# Shaping a minibinder for a Sphaerobacter glyoxalase-family protein

The target is a glyoxalase/bleomycin resistance protein/dioxygenase from Sphaerobacter: MITGVGSIPVPVTDLDRALRFYRDTLGFVVREDRRMPDGMRRVAVAPAGAGPDVTLTLAPAANDLPPITGVALLTNDIHRTYVTLRERGVEFDDEPCMQDWGDWEAEFRDPDGNRFRLVQRSRRPH

The starting design is a 66-residue minibinder: EVEEREAEVDGLRVRFEAPRRDRRGRLPRRRSRFRRLDRDPDGRRVVAAVEQLDEDEFRITLYRFN

The site has a helical side, with target H79, R80, Y82, V83 and E87. Beside it, a loop carrying D94, E95 and P96 leads into strand residues C97 and M98, near W104. The binder meets this surface with a loop (residues 29 to 32) and its third, fourth and fifth strands. Every residue numbered above 66 here belongs to the target.

All the complexes are computer models, so structures and binding outcomes alike are predicted rather than measured. Each design adds mutations to the template, meaning the best design so far, and is compared with it.

## The binder's loop and neighboring strands

How does R29T+R31Q+E51L fare against the starting template? It is predicted to fare worse. In the template, binder R29 hydrogen-bonds to Q99, R31 forms a salt bridge with D94, and E51 rests against W104. The variant has no reliable placement, so its contacts are unknown, though a neutral glutamine cannot keep that salt bridge.

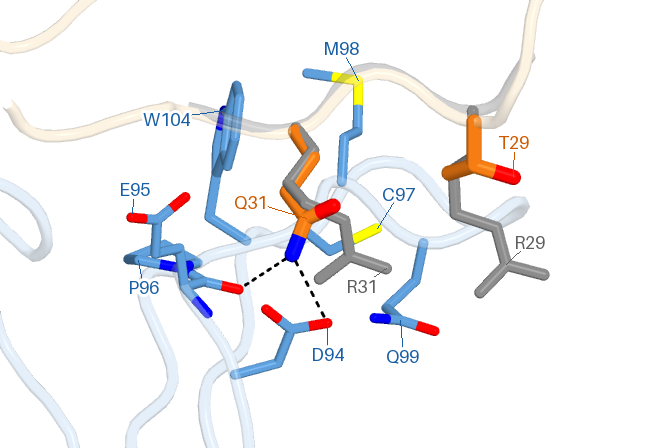
R31Q and R29T near target D94, C97 and Q99, with old side chains in gray, new ones in orange and target residues in blue. Dashes in these pictures mark polar contacts in a single prediction; some don't hold up in repeat predictions, and the text doesn't count them.

Would dropping R33E+Y63Q mean missing a better binder? No, predicted binding declines sharply. Binder R33 pairs with E95, while Y63 lies against R80 and V83. No dependable complex emerges, plausibly because one mutation sets an acid opposite an acid and the other takes an aromatic ring off the helix.

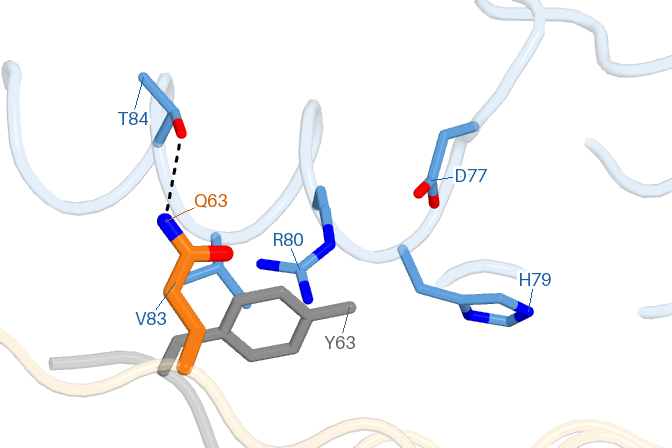
Y63Q beside target H79, R80 and V83.

Is complex formation favored or disfavored by R30W+R33N? Strongly disfavored, in the prediction. Binder R30 shares a backbone hydrogen bond with M98 but sits near the like-charged R124. Tryptophan would remove that repulsion while adding bulk, and asparagine gives up the R33 salt bridge. With the variant's position uncertain, these effects cannot be separated.

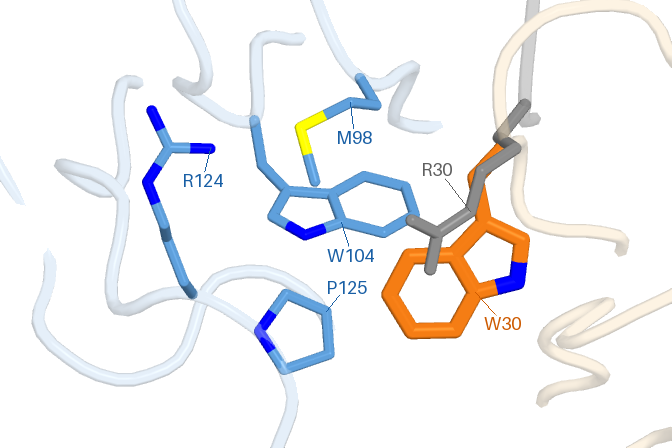
R30W near target M98, W104 and R124.

How does R31H+Y63W+F65Y compare with the template? It comes out far worse, with no convincing modeled fit. Histidine is shorter than arginine and mostly neutral, a doubtful partner for D94. Binder Y63 and F65 both lean on V83, where a larger ring or an added hydroxyl may be hard to accommodate.

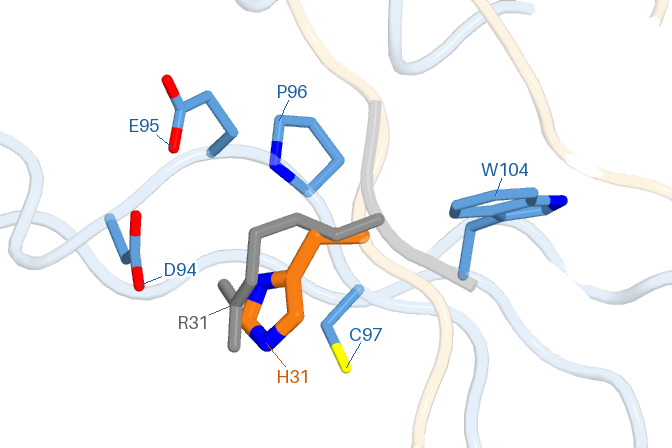
R31H beside target D94, E95 and C97.

## Around the target's V83

Suppose we leave out R33K+F34L: do we lose a better binder? No, it is expected to bind far worse, and it finds no clear placement. Binder F34 nestles among H79, Y82, V83, E95 and P96, between the target's helix and loop. Leucine is hydrophobic too but lacks the broad, flat ring, while lysine keeps the charge of R33 with fewer ways to hydrogen-bond.

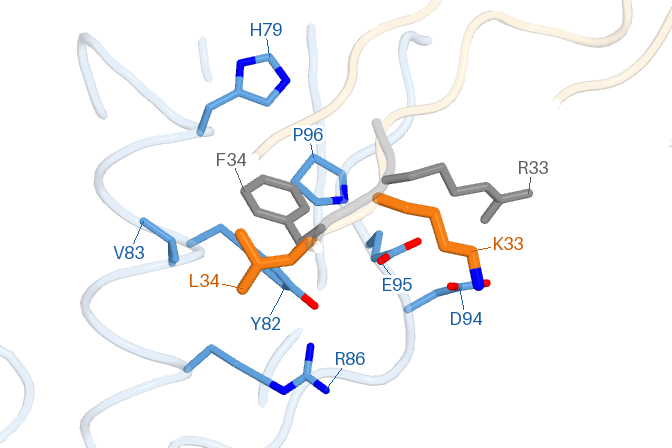
F34L and R33K, overlaid on the template's pose, near target Y82, V83, E95 and P96.

Does R33Y+V47L help or hinder the complex? It is predicted to hinder it greatly. Tyrosine cannot replace the salt bridge from binder R33 to E95, and leucine reshapes the side chain with which position 47 meets V83. The lost charge is a reasonable suspect, but the model is too uncertain to show new contacts.

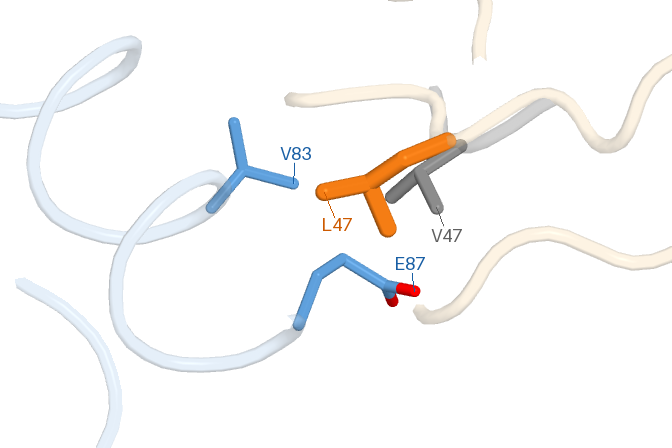
V47L, superimposed on the template's pose, beside target V83 and E87.

How does R30M+F34Q do? Far worse, by prediction, with no settled binding geometry. Methionine could in principle keep the backbone bond from binder position 30 to M98. Glutamine, however, brings a polar amide to the largely nonpolar seat of F34, which may be the costlier change.

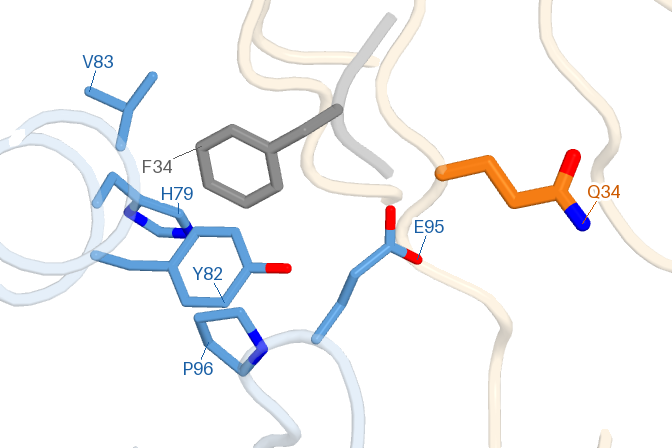
F34Q, laid over the template's pose, among target H79, Y82, V83 and P96.

Would skipping L12Y+F34S+F65L cost us a better binder? No, computed binding falls steeply, and the variant cannot be placed reliably. Binder L12 has no lasting target contact, while F65 lies on V83 and E87. Tiny, polar serine would leave most of the space of F34 empty, a likely problem, although the mutations are not tested apart.

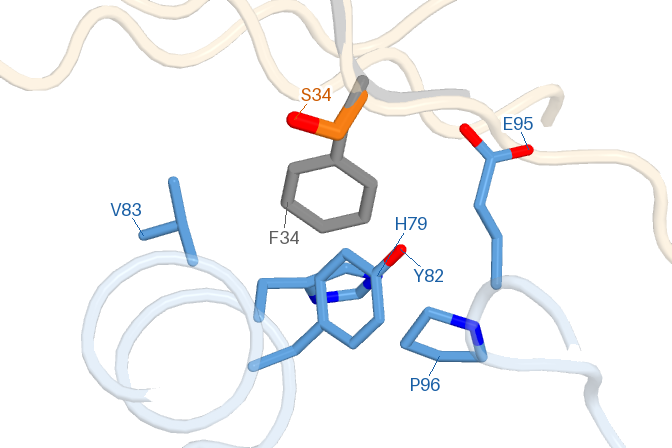
F34S, overlaid on the template's pose, facing target H79, Y82, V83 and P96.

## Along the helix from H79 to E87

Is complex formation favored or disfavored by S32A+D38P? Favored, the models say, and this design becomes the template. Binder S32 hydrogen-bonds to H79; alanine gives that up but still touches H79 and keeps the backbone bond to P96. Elsewhere, binder F65 gains contact with T84.

Position 38 has no steady contact before or after. A methyl group may suit the spot beside H79, or proline may stiffen its own loop, and either could account for the gain.

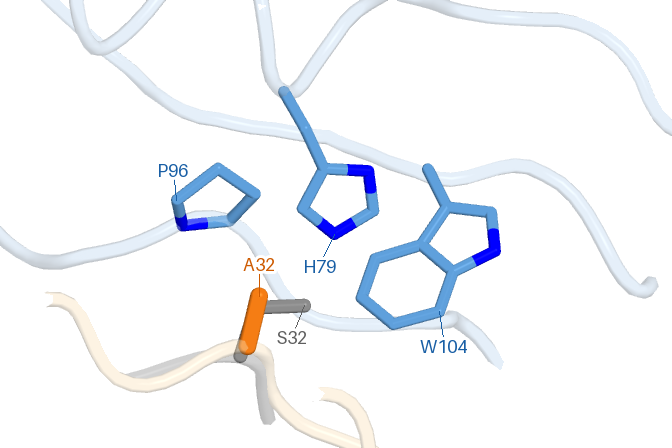
S32A beside target H79, P96 and W104.

How does V47F+F65L fare against this new template? It is predicted to fare better, and both mutations carry forward. Binder V47 reaches only V83, whereas F47 extends to E87 as well. L65 keeps V83 and E87 but lets go of T84, and binder Y63 and R31 pick up packing against H79 and E95, respectively. One side chain grows as the other shrinks over the same patch, so the pair may cover the helix more snugly.

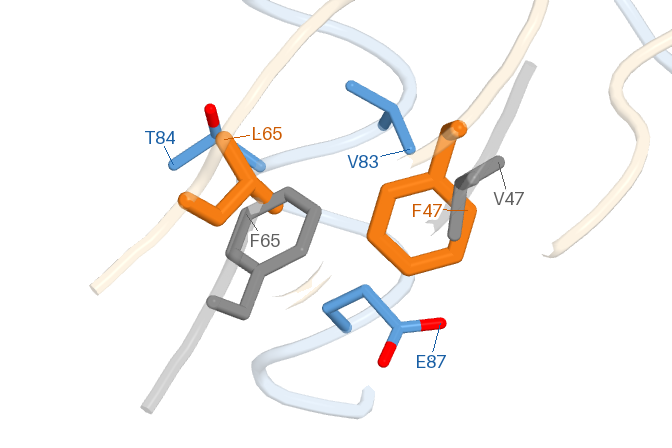
V47F and F65L against target V83, T84 and E87.

## The target's stretch from D94 to D100

If we set R29L+A32M aside, are we missing a better binder? No, expected binding is far weaker. In the current template, binder R29 hydrogen-bonds to Q99 and pairs with D100, while A32 tucks against H79 and W104. Leucine cannot make those polar links, and methionine may crowd the alanine's niche, though there is no trustworthy complex to confirm it.

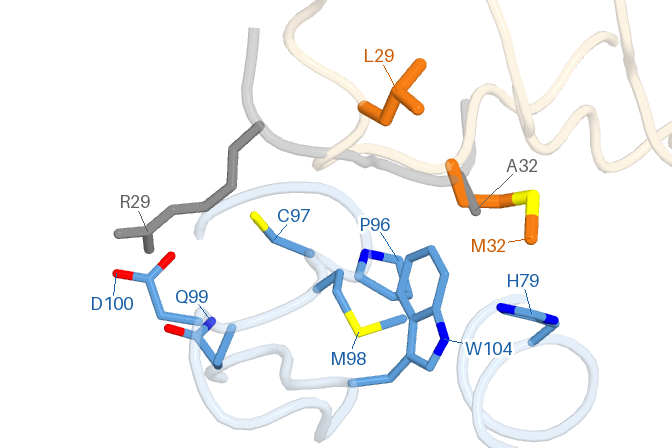
A32M and R29L near target H79, Q99, D100 and W104.

Does R31Y+R35V+D42A favor or disfavor the complex? Neither: predicted binding is about the same, so the template stays. Binder Y31 still lies against D94 and C97, but loses the arginine's salt bridge to D94 and its hydrogen bond to the E95 backbone. The R29 bridge to D100 also goes, and positions 35 and 42 have no stable contact either way. Those polar links therefore look dispensable in this setting.

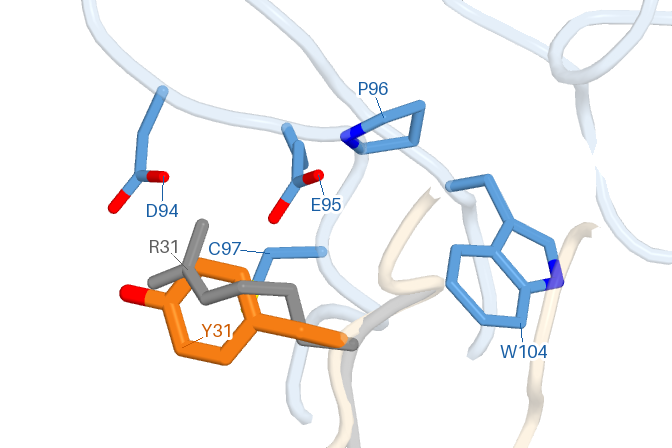
R31Y beside target D94, E95 and C97.

How does P19Y+R29P+F34V measure up? Far worse in the models, which leave its placement unresolved. Binder P19 makes no steady contact, and proline at 29 removes the side chain that reaches Q99 and D100. Short, branched valine probably cannot span the gap from helix to loop as F34 does.

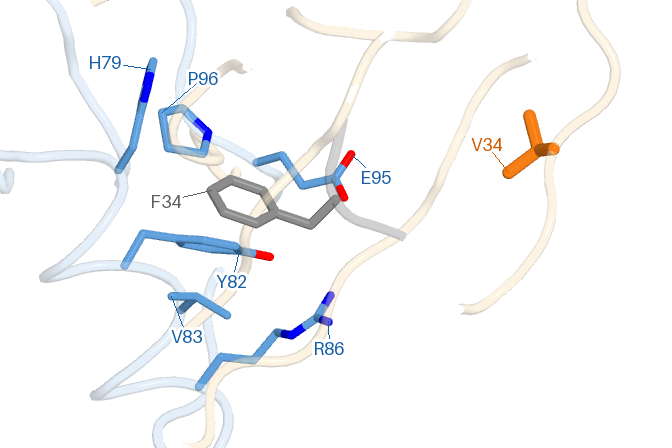
F34V, superimposed on the template's pose, among target H79, Y82, V83 and P96.

Would passing over R31K+A32I+R33H mean overlooking a better binder? No, predicted binding drops a long way, with no credible arrangement to inspect. Lysine keeps the charge at binder position 31, but histidine is unlikely to sustain the bridges R33 now makes to D94 and E95. Isoleucine may also be too bulky where A32 bonds to the P96 backbone.

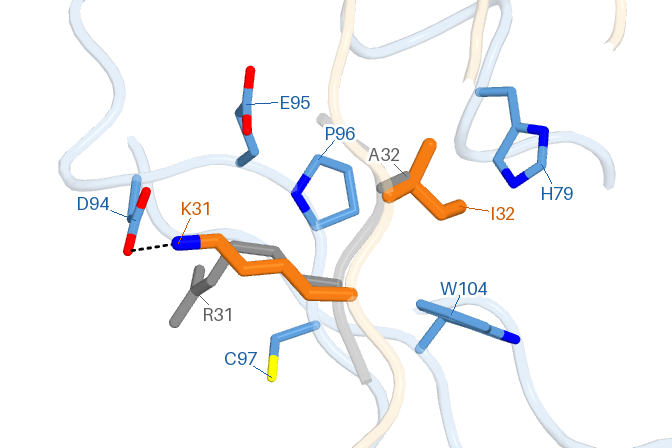
R31K and A32I near target H79, D94, P96 and W104.

Is the complex favored or disfavored by P19Y+R29P+R31Y? It is predicted to be favored, and all three mutations join the template. Binder P29 only grazes C97, giving up the arginine's links to M98, Q99 and D100. Y31 trades polar bonds for a ring lying along D94, E95 and C97, and Y19 has no regular target contact.

The contacts alone do not explain the gain, though proline may help hold the loop in shape. Since P19Y+R29P also appears in the much poorer design with F34V, suspicion there falls on the valine.

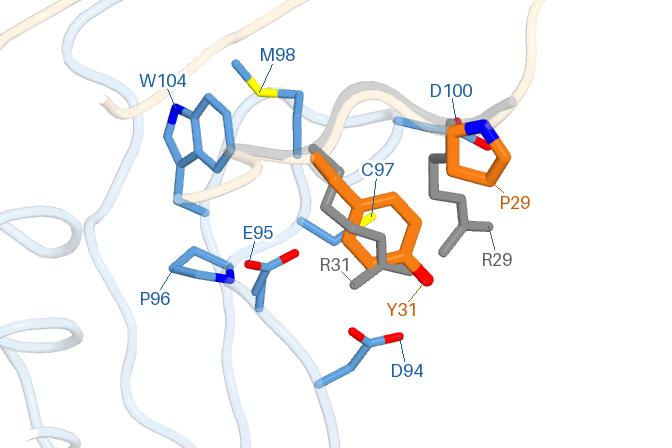
R31Y and R29P along target D94, E95, C97 and M98.

## Around the target's W104 and acidic loop

How does R30M+E51I fare against the updated template? Far worse, according to the prediction. Binder R30 now rests on M98 and W104, and E51 on H79 and W104, so these charged residues also supply packing. Their hydrophobic replacements yield no well-defined complex, which suggests that greasiness alone is not enough around W104.

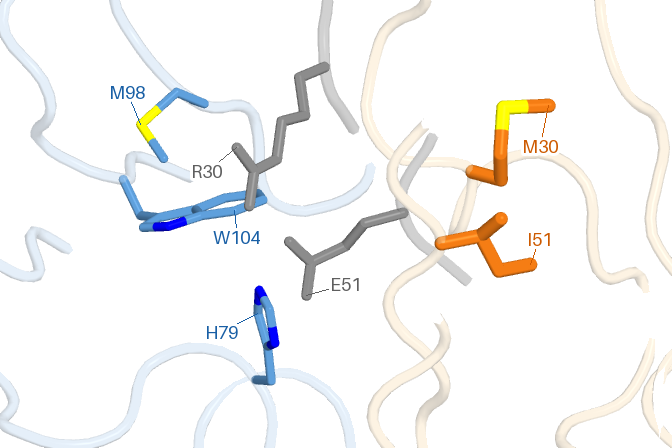
R30M and E51I, laid over the template's pose, near target H79, M98 and W104.

Do we forgo a better binder by dropping A32W+F34M? No, modeled binding is much poorer, and the new contacts cannot be read. Tryptophan puts the largest side chain where binder A32 fits against H79 and W104. Methionine swaps the rigid F34 ring for a flexible chain, and either change could unseat this segment.

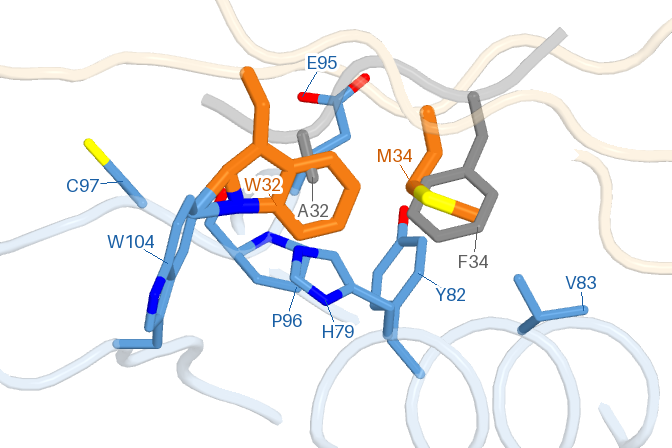
A32W and F34M among target H79, Y82, P96 and W104.

Does R30E+F34M+E51N promote or discourage complex formation? It is predicted to discourage it strongly, leaving no reliable bound structure. The binder again loses its F34 ring, this time while R30 and E51, which both touch W104, also change. The reversed charge at 30 may contribute, but no single mutation can be blamed.

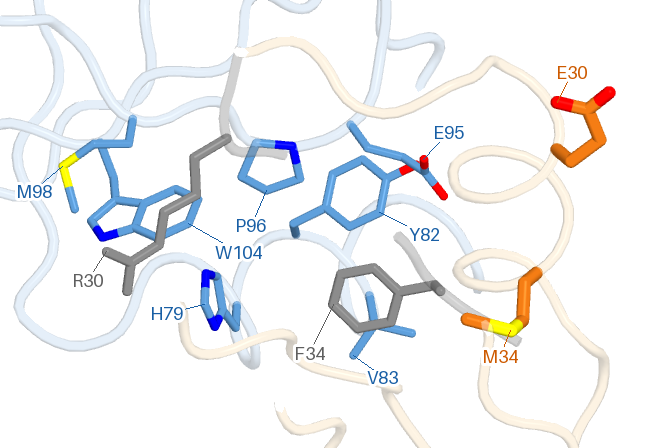
F34M and R30E, overlaid on the template's pose, near target Y82, P96, M98 and W104.

How does R33K+R64K compare with the template? It is predicted to bind worse. Binder R33 bridges both D94 and E95, whereas K33 touches and pairs with E95 alone. Position 64 only brushes R80 with either side chain. Charge is unchanged, so the loss may reflect how well arginine's longer, forked tip serves neighboring acids.

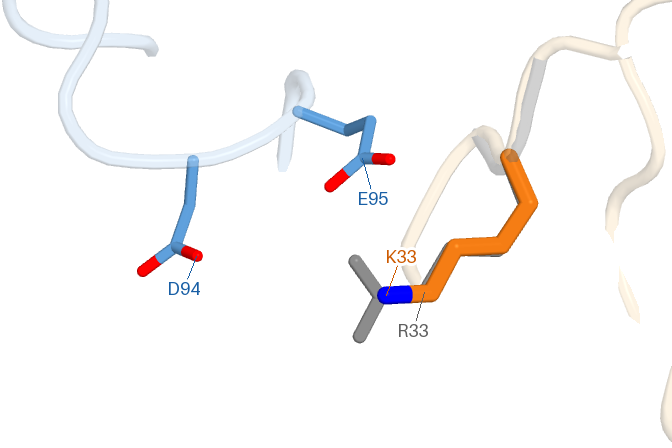
R33K facing target D94 and E95.

## The interface as a whole

The best design carries P19Y+R29P+R31Y+S32A+D38P+V47F+F65L and is predicted to bind far better than the start, with a confidently modeled interface.

Its sequence is: EVEEREAEVDGLRVRFEAYRRDRRGRLPPRYARFRRLPRDPDGRRVFAAVEQLDEDEFRITLYRLN

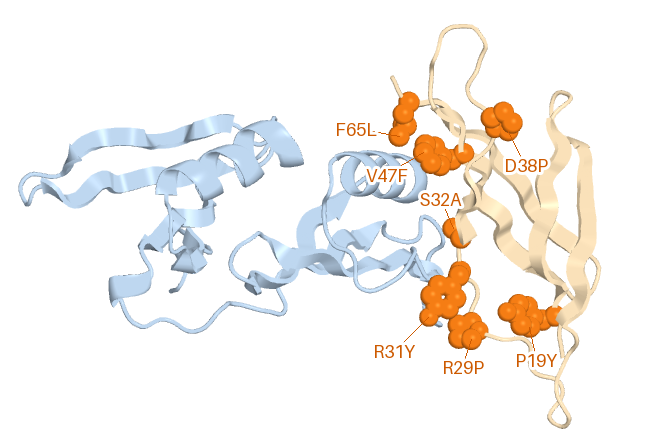
The final complex, with the target in pale blue, the binder in pale orange and side chains that differ from the start as orange spheres.

What does this target want? The predictions favor phenylalanine at binder position 34, seated among H79, Y82, V83 and P96, and arginine at 33, facing D94 and E95. Every design that replaces either does worse, though always alongside other mutations. They also favor a small residue such as alanine at 32, in a loop whose backbone bonds to P96 and M98. The best version of that loop has proline at 29 and tyrosine at 31.

On the target's helix, the preferred pairing is an aromatic F47 with a smaller hydrophobic L65, over V83 and E87. Binder Y63 covers H79 and R80, while R36 and R45, never varied, form salt bridges with E87. Binder R30 and E51 are best left against W104.

The models argue against designs that add bulk at 32, remove the ring at 34, or neutralize or reverse the charge at 33, where even lysine appears to be an imperfect substitute.